# Tuning a minibinder against ferredoxin

The target is ferredoxin, a small iron–sulfur electron carrier, and the binder is a helical protein of 75 residues.

Target sequence: MRVKFDRDTCVGMYQCVAEWDAFEKNLNDGKADLRGSEEEDEDVFVVEVPDGEEFDAKFAARVCPVDAIEVYDDDGEQVV

Starting design: SELYKLMKKVKPILEKLGKDKGFSEEFIVGHANRFAYLVLNPEKYTPNSPVYRFMKEELGDLIDEYYEIIKKELQ

The predicted pose of the binder on its target:
Amino acid sequence: MRVKFDRDTCVGMYQCVAEWDAFEKNLNDGKADLRGSEEEDEDVFVVEVPDGEEFDAKFAARVCPVDAIEVYDDDGEQVV
Amino acid sequence: SELYKLMKKVKPILEKLGKDKGFSEEFIVGHANRFAYLVLNPEKYTPNSPVYRFMKEELGDLIDEYYEIIKKELQ
């Protein structure tokens, strides 16, 4: 399971931080950071979801008020 | 990035508007991002929008005044 985070779209409401501890506050620019992620494209970050964290990752994506977070299953299909 | 470039323009406008309000740097930079978002997505400037409701809770009636000033200054 993989999370894709569009950091440019992020407006720093931090609902994701409350749901999954891989998301952290960055107070320098008022956005979230995704711990352990790699920048796949400009301002687009990807990370593999550790086993047992799938529910938290999905819920973090669902609560984002600007839909900055997408979740993909192991088949590459978008599930959030 | 269009939102980031716009936020960088909005931030100094918001700093000026809030100079006598005691806003923290965190509050300023966060709302600069959110005002930039609302400028780029004007359909989200409505009471049903989660971003608008969060901003209204923090800014009260200042959200409407600041939004109009920011739009004017960005021209």
């Amino acid at each position: 399971m993989r999370v894709k985070f569009d950091r440019d779209t992020c407006v720093g409401m931090y609902q994701c931080v409350a749901e999954w501890d891989a998301f952290e506050k960055n107070l320098n620019d008022g956005k979230a950071d995704l711990r352990g992620s790699e920048e796949e494209d400009e301002d687009v970050f990807v990370v593999e979801v550790p086993d047992g964290e799938e529910f938290d990752a999905k819920f973090a994506a669902r609560v984002c008020p600007v839909d900055a977070i997408e979740v993909y299953d192991d088949d590459g299909e978008q599930v959030v | 990035s269009e939102l980031y470039k716009l936020m960088k323009k909005v931030k100094p406008i918001l700093e000026k508007l809030g100079k006598d309000k005691g806003f923290s740097e965190e509050f300023i930079v966060g709302h600069a991002n959110r005002f930039a978002y609302l400028v780029l997505n004007p359909e989200k400037y409505t009471p049903n929008s989660p971003v608008y409701r969060f901003m209204k809770e923090e800014l009260g009636d200042l959200i409407d005044e600041y939004y109009e000033i920011i739009k004017k200054e960005l021209q």

Every structure and outcome described here is computed, not measured.

The binder's second helix lies across the target's loops. Its Glu26 and Val29 rest on target Leu27 and Asp29, and its Tyr37 on target Val11 and Val66. Binder Asn33 hydrogen-bonds to the target backbone at Asp29, as binder Arg34 does at Val11 and Gly12. From the third helix, Val51 and Phe54 meet target Met13, while binder Ser1 hydrogen-bonds to target Asp8.

All substitutions are in the binder. Each design is built on and compared with the running best, initially the starting design.

## 1. Pro50→Val and Phe54→Arg

This pair leaves the ranking about level. Val50 sits against target Pro65, which proline only grazed, and Arg54 takes over phenylalanine's contact with target Met13.

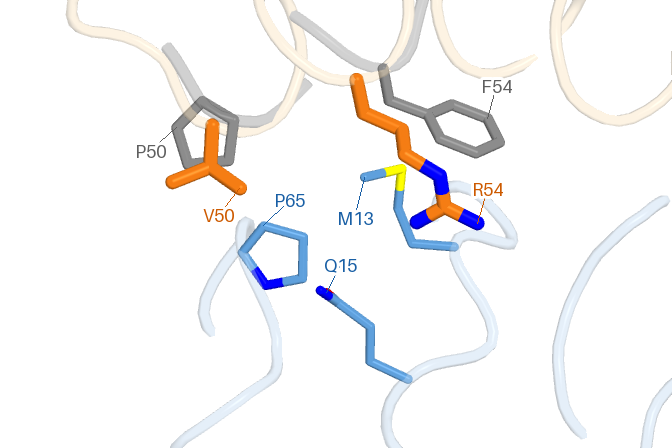
Pro50→Val and Phe54→Arg near target Met13, Gln15 and Pro65, with old side chains gray, new ones orange and target residues blue. The close-ups each come from a single predicted structure, whose polar contacts are dashed; the text goes by what most predictions agree on, which may be fewer bonds.

## 2. Phe54→Arg

With Phe54→Arg alone, predicted affinity holds steady. Arginine still leans on target Met13, suggesting that its hydrocarbon stem can stand in for the ring.

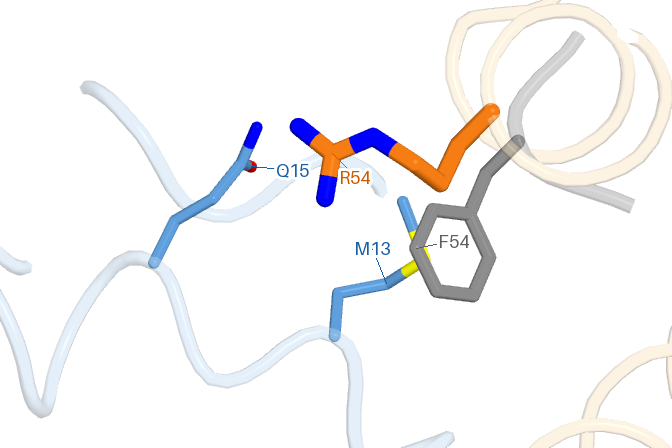
Phe54→Arg beside target Met13 and Gln15.

## 3. Leu3→Phe and Glu26→Gln

These substitutions rank about the same as the start. Phe3 settles against target Asp8 as binder Ser1 loses its packing there. Gln26 keeps the contact with target Leu27, which apparently needs no charge.

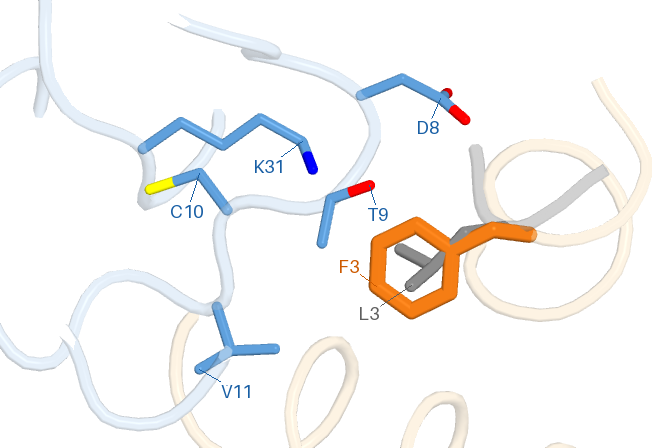
Leu3→Phe near target Asp8, Thr9 and Lys31.

## 4. Pro50→Val

By itself, Pro50→Val is expected neither to help nor to hurt. Closer contact with target Pro65 brings no evident benefit, and the starting design remains the running best.

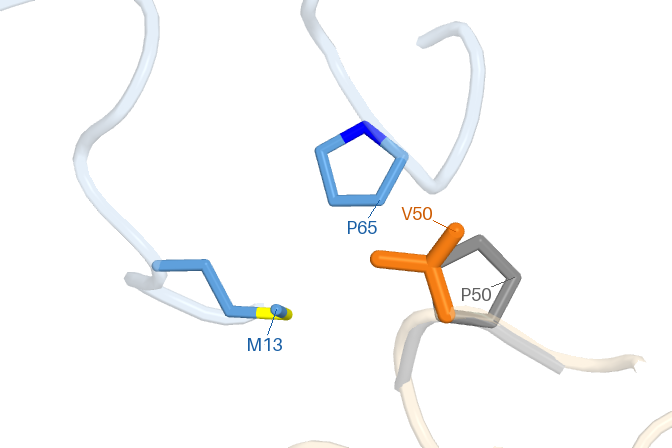
Pro50→Val with target Met13 and Pro65.

## 5. Tyr4→Arg and Phe54→Arg

The design with both arginines ranks higher and becomes the running best. In the first helix, Tyr4 only brushed target Asp8, whereas Arg4 forms salt bridges with the target's acidic cluster of Asp8, Glu42 and Asp43. Arg54 adds hydrogen bonds to the target backbone at Gly12 and Met13. Since Phe54→Arg alone was neutral, the gain probably comes from Arg4's complementary charge, though the two may cooperate.

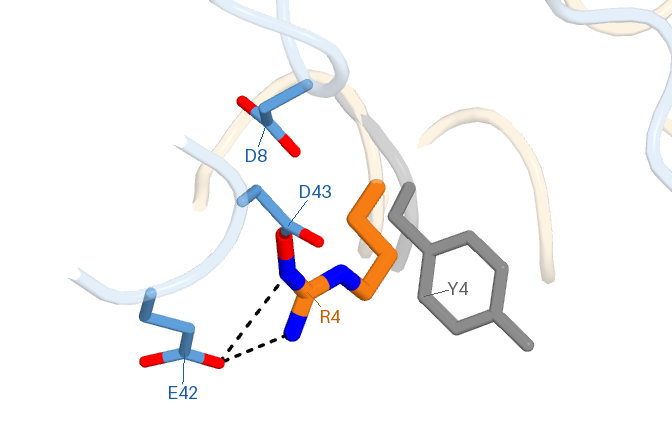
Tyr4→Arg with target Asp8, Glu42 and Asp43.

## 6. Arg4→Ala and Tyr37→Met

With these two substitutions, predicted affinity falls. Short, uncharged alanine gives up the salt bridges, and Met37 keeps target Val11 but loses target Val66. Either loss could be responsible.

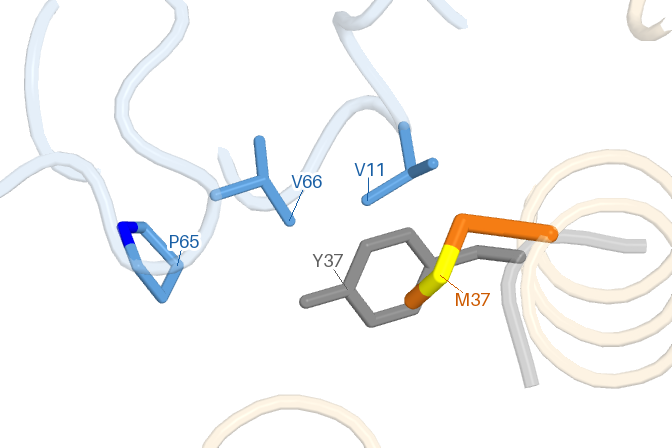
Tyr37→Met near target Val11, Pro65 and Val66.

## 7. Val29→Thr and Val51→Arg

This combination ranks far lower, and no reliable binding arrangement emerges. Val51 had nestled against target Met13 and Pro65, a nonpolar spot that plausibly resists a long, charged side chain. The threonine may also contribute.

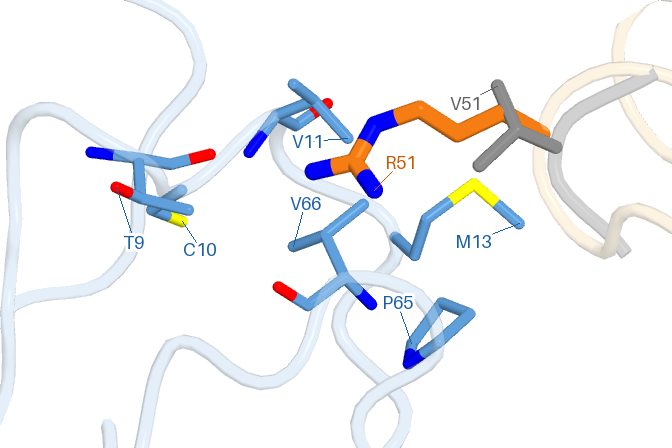
Val51→Arg, overlaid on the earlier design's pose, near target Met13, Pro65 and Val66.

## 8. Arg34→Tyr

Arg34→Tyr is predicted to destabilize the complex greatly. Tyrosine keeps a hydrogen bond to the backbone of target Gly12 and touches target Met13, but loses both the bond and the packing at target Val11. Binder Arg54 also loses its bond to target Gly12. Arginine, with several hydrogen-bond donors on a flexible stem, seems better suited to this loop than a rigid ring with one hydroxyl.

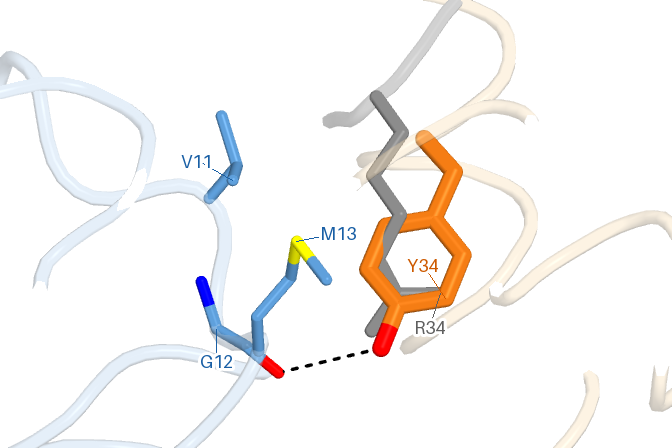
Arg34→Tyr beside target Val11, Gly12 and Met13.

## 9. Val29→Glu

Glutamate here is expected to hurt. It lies against target Asp29 just as valine did, so repulsion between the two negative charges is a likely cause.

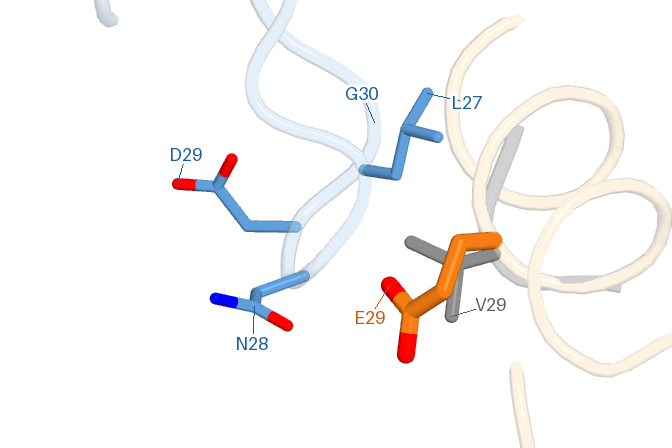
Val29→Glu along target Leu27, Asn28, Asp29 and Gly30.

## 10. Leu3→Phe and Val29→Lys

With this pair, predicted affinity falls sharply, and the binder cannot be placed with confidence. Phe3 was tolerated in design 3, on a different background, so suspicion leans toward Lys29. Offering target Asp29 an opposite charge is evidently no guarantee of improvement.

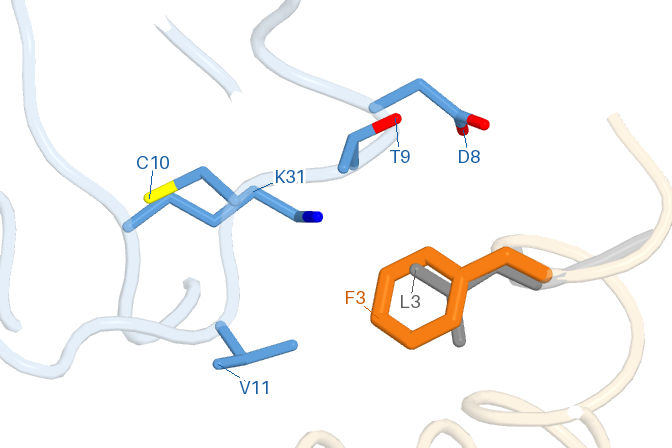
Leu3→Phe, overlaid on the earlier design's pose, near target Asp8, Thr9 and Lys31.

## 11. Tyr37→Met and Arg54→Trp

Together these rank lower. Met37 retains target Val11 and Val66 and even reaches target Thr9. Trp54 stays on target Met13 but forfeits arginine's hydrogen bonds to the target backbone. The cost could lie in those bonds, the missing tyrosine, or both.

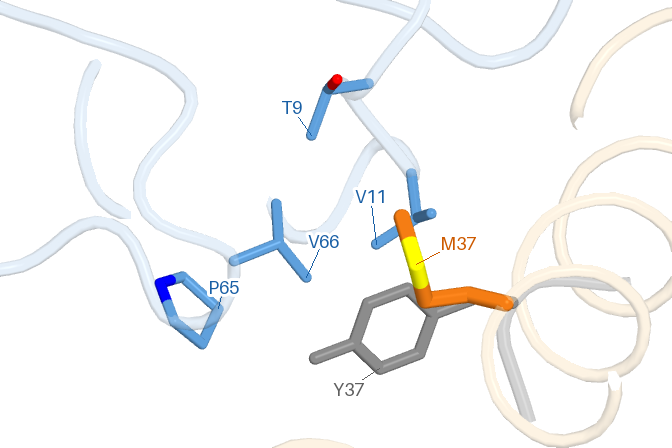
Tyr37→Met among target Thr9, Val11, Pro65 and Val66.

## 12. Val29→Leu and Arg34→Lys

These conservative substitutions are predicted to destabilize the complex. Leu29 still meets target Asp29, while Lys34 bonds to the target backbone at Val11 but no longer at Gly12. As in design 8, bridging both seems to matter, although leucine's share cannot be separated out.

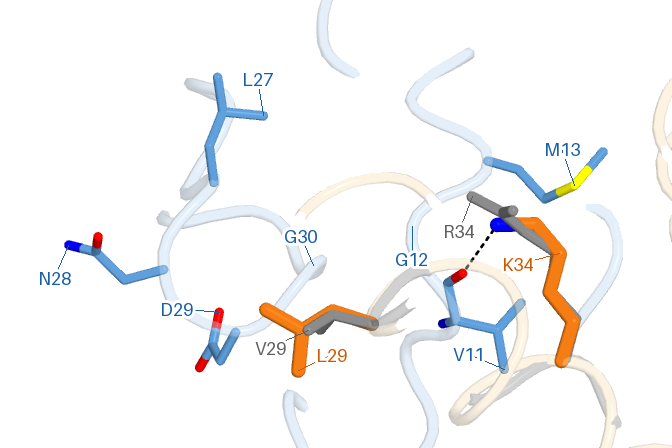
Arg34→Lys and Val29→Leu near target Val11, Gly12 and Asp29.

## 13. Tyr37→Phe

When Tyr37→Phe removes the hydroxyl, predicted affinity falls. The ring still covers target Val11 and Val66, though binder Val51 slips off target Met13. The contacts do not clearly explain why the hydroxyl matters.

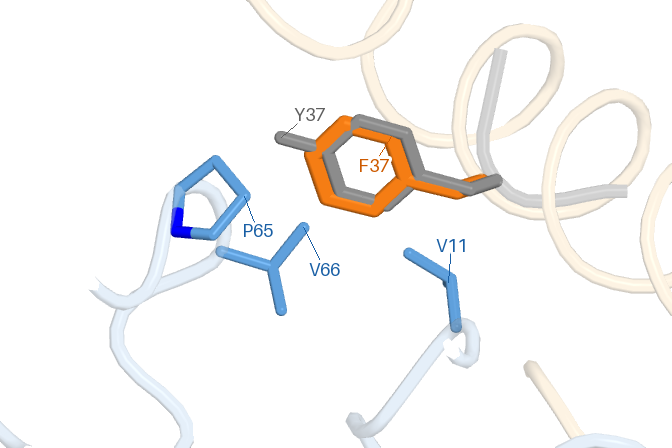
Tyr37→Phe with target Val11, Pro65 and Val66.

## 14. Asn33→Ile

Asn33→Ile ranks far lower and yields no trustworthy model of the complex. In the running best, Asn33 touches target Val11 and hydrogen-bonds to the target backbone at Asp29 and Gly30. Isoleucine's side chain cannot make such bonds, so it probably removes a central anchor.

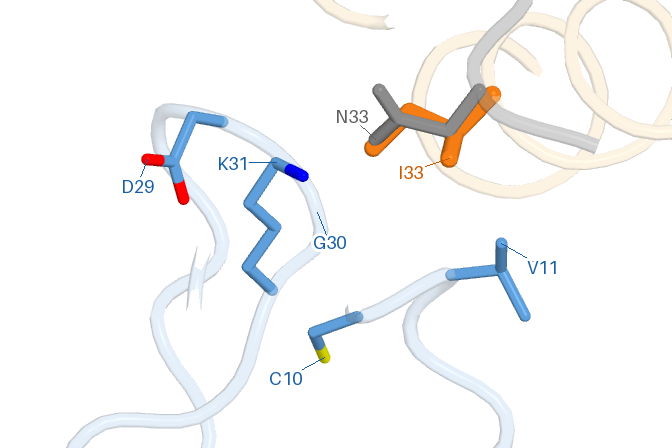
Asn33→Ile near target Val11, Asp29 and Gly30.

## 15. Gly30→Leu and Glu58→Gln

This pair is predicted to stabilize the complex, and both substitutions pass into the running best. Binder Gly30 hardly reached target Val11, but Leu30 extends from the second helix onto target Gly12 and Gly30. Glycines leave their backbone accessible, and leucine plausibly fills the space above them.

Position 58 has no lasting target contact before or after, making Leu30 the likelier contributor, though it is not tested alone. The gain comes despite some losses, including binder Arg4's salt bridge to target Asp8, which gives way to a backbone hydrogen bond.

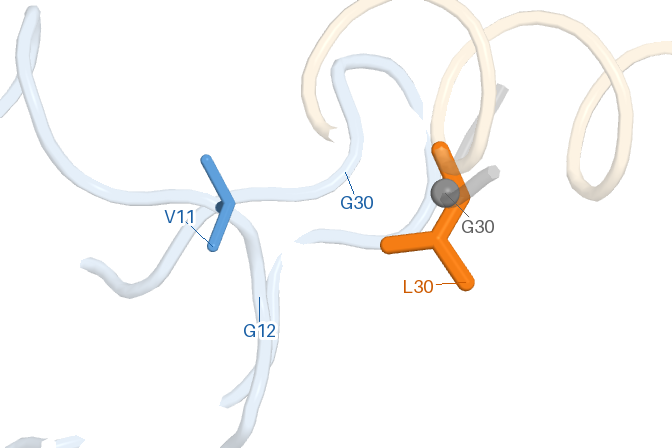
Gly30→Leu with target Val11, Gly12 and Gly30.

## 16. Leu3→Lys

With Leu3→Lys, predicted affinity rises, giving a new running best. Leucine only skimmed the target, whereas lysine hydrogen-bonds to the backbone of target Asp8, while binder Arg4 loses its own bond to that residue. The new bond, perhaps aided by the target's overall negative charge, appears to outweigh repulsion from nearby target Lys31.

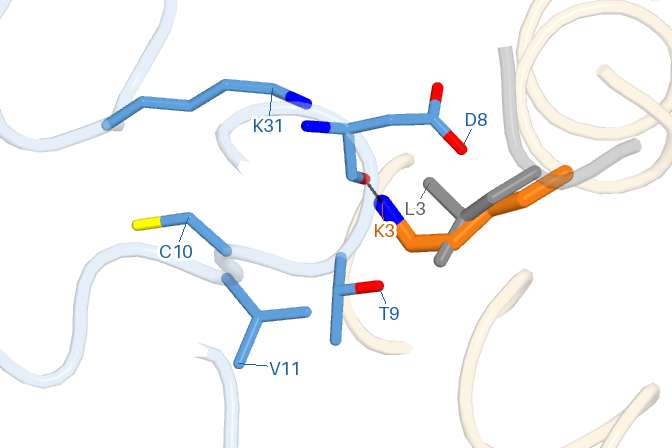
Leu3→Lys near target Asp8, Thr9 and Lys31.

## 17. Val29→Ile and Pro50→Val

These substitutions leave the ranking essentially unchanged and are not kept. Ile29 and Val50 preserve the contacts with target Asp29 and Pro65. Isoleucine may be tolerated because it shares valine's nonpolar, β-branched shape.

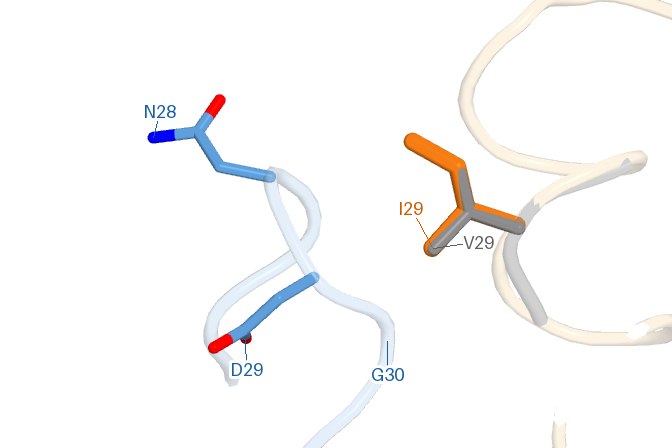
Val29→Ile beside target Asn28, Asp29 and Gly30.

## What this target wants

Design 16 is the overall best, carrying Leu3→Lys, Tyr4→Arg, Gly30→Leu, Phe54→Arg and Glu58→Gln. It ranks far higher than the start, and its interface is predicted with confidence.

Final design: SEKRKLMKKVKPILEKLGKDKGFSEEFIVLHANRFAYLVLNPEKYTPNSPVYRRMKEQLGDLIDEYYEIIKKELQ

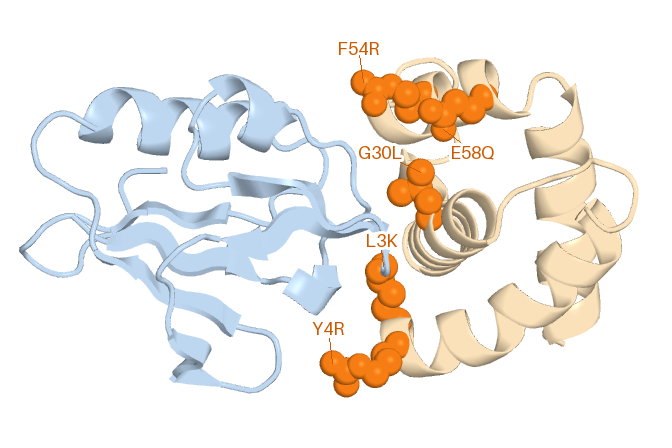
The final complex, with the target pale blue, the binder pale orange and side chains that differ from the start as orange spheres.

The predictions favor a second helix that grips the target's loop backbone through Asn33 and Arg34. Around that polar center, they favor binder Tyr37 over target Val11 and Val66, probably Leu30 against the target's glycines, and valine or isoleucine at position 29. In the first helix they favor long, positive side chains: Arg4 for target Glu42 and Asp43, and Lys3 for the backbone of target Asp8.

Binder position 50 accepts proline or valine, and position 54 phenylalanine or arginine, while position 51 is probably best kept small and nonpolar. The predictions argue against charge at position 29, against replacing Tyr37 even with phenylalanine, and above all against sacrificing the hydrogen bonds that Asn33 and Arg34 make to the target backbone.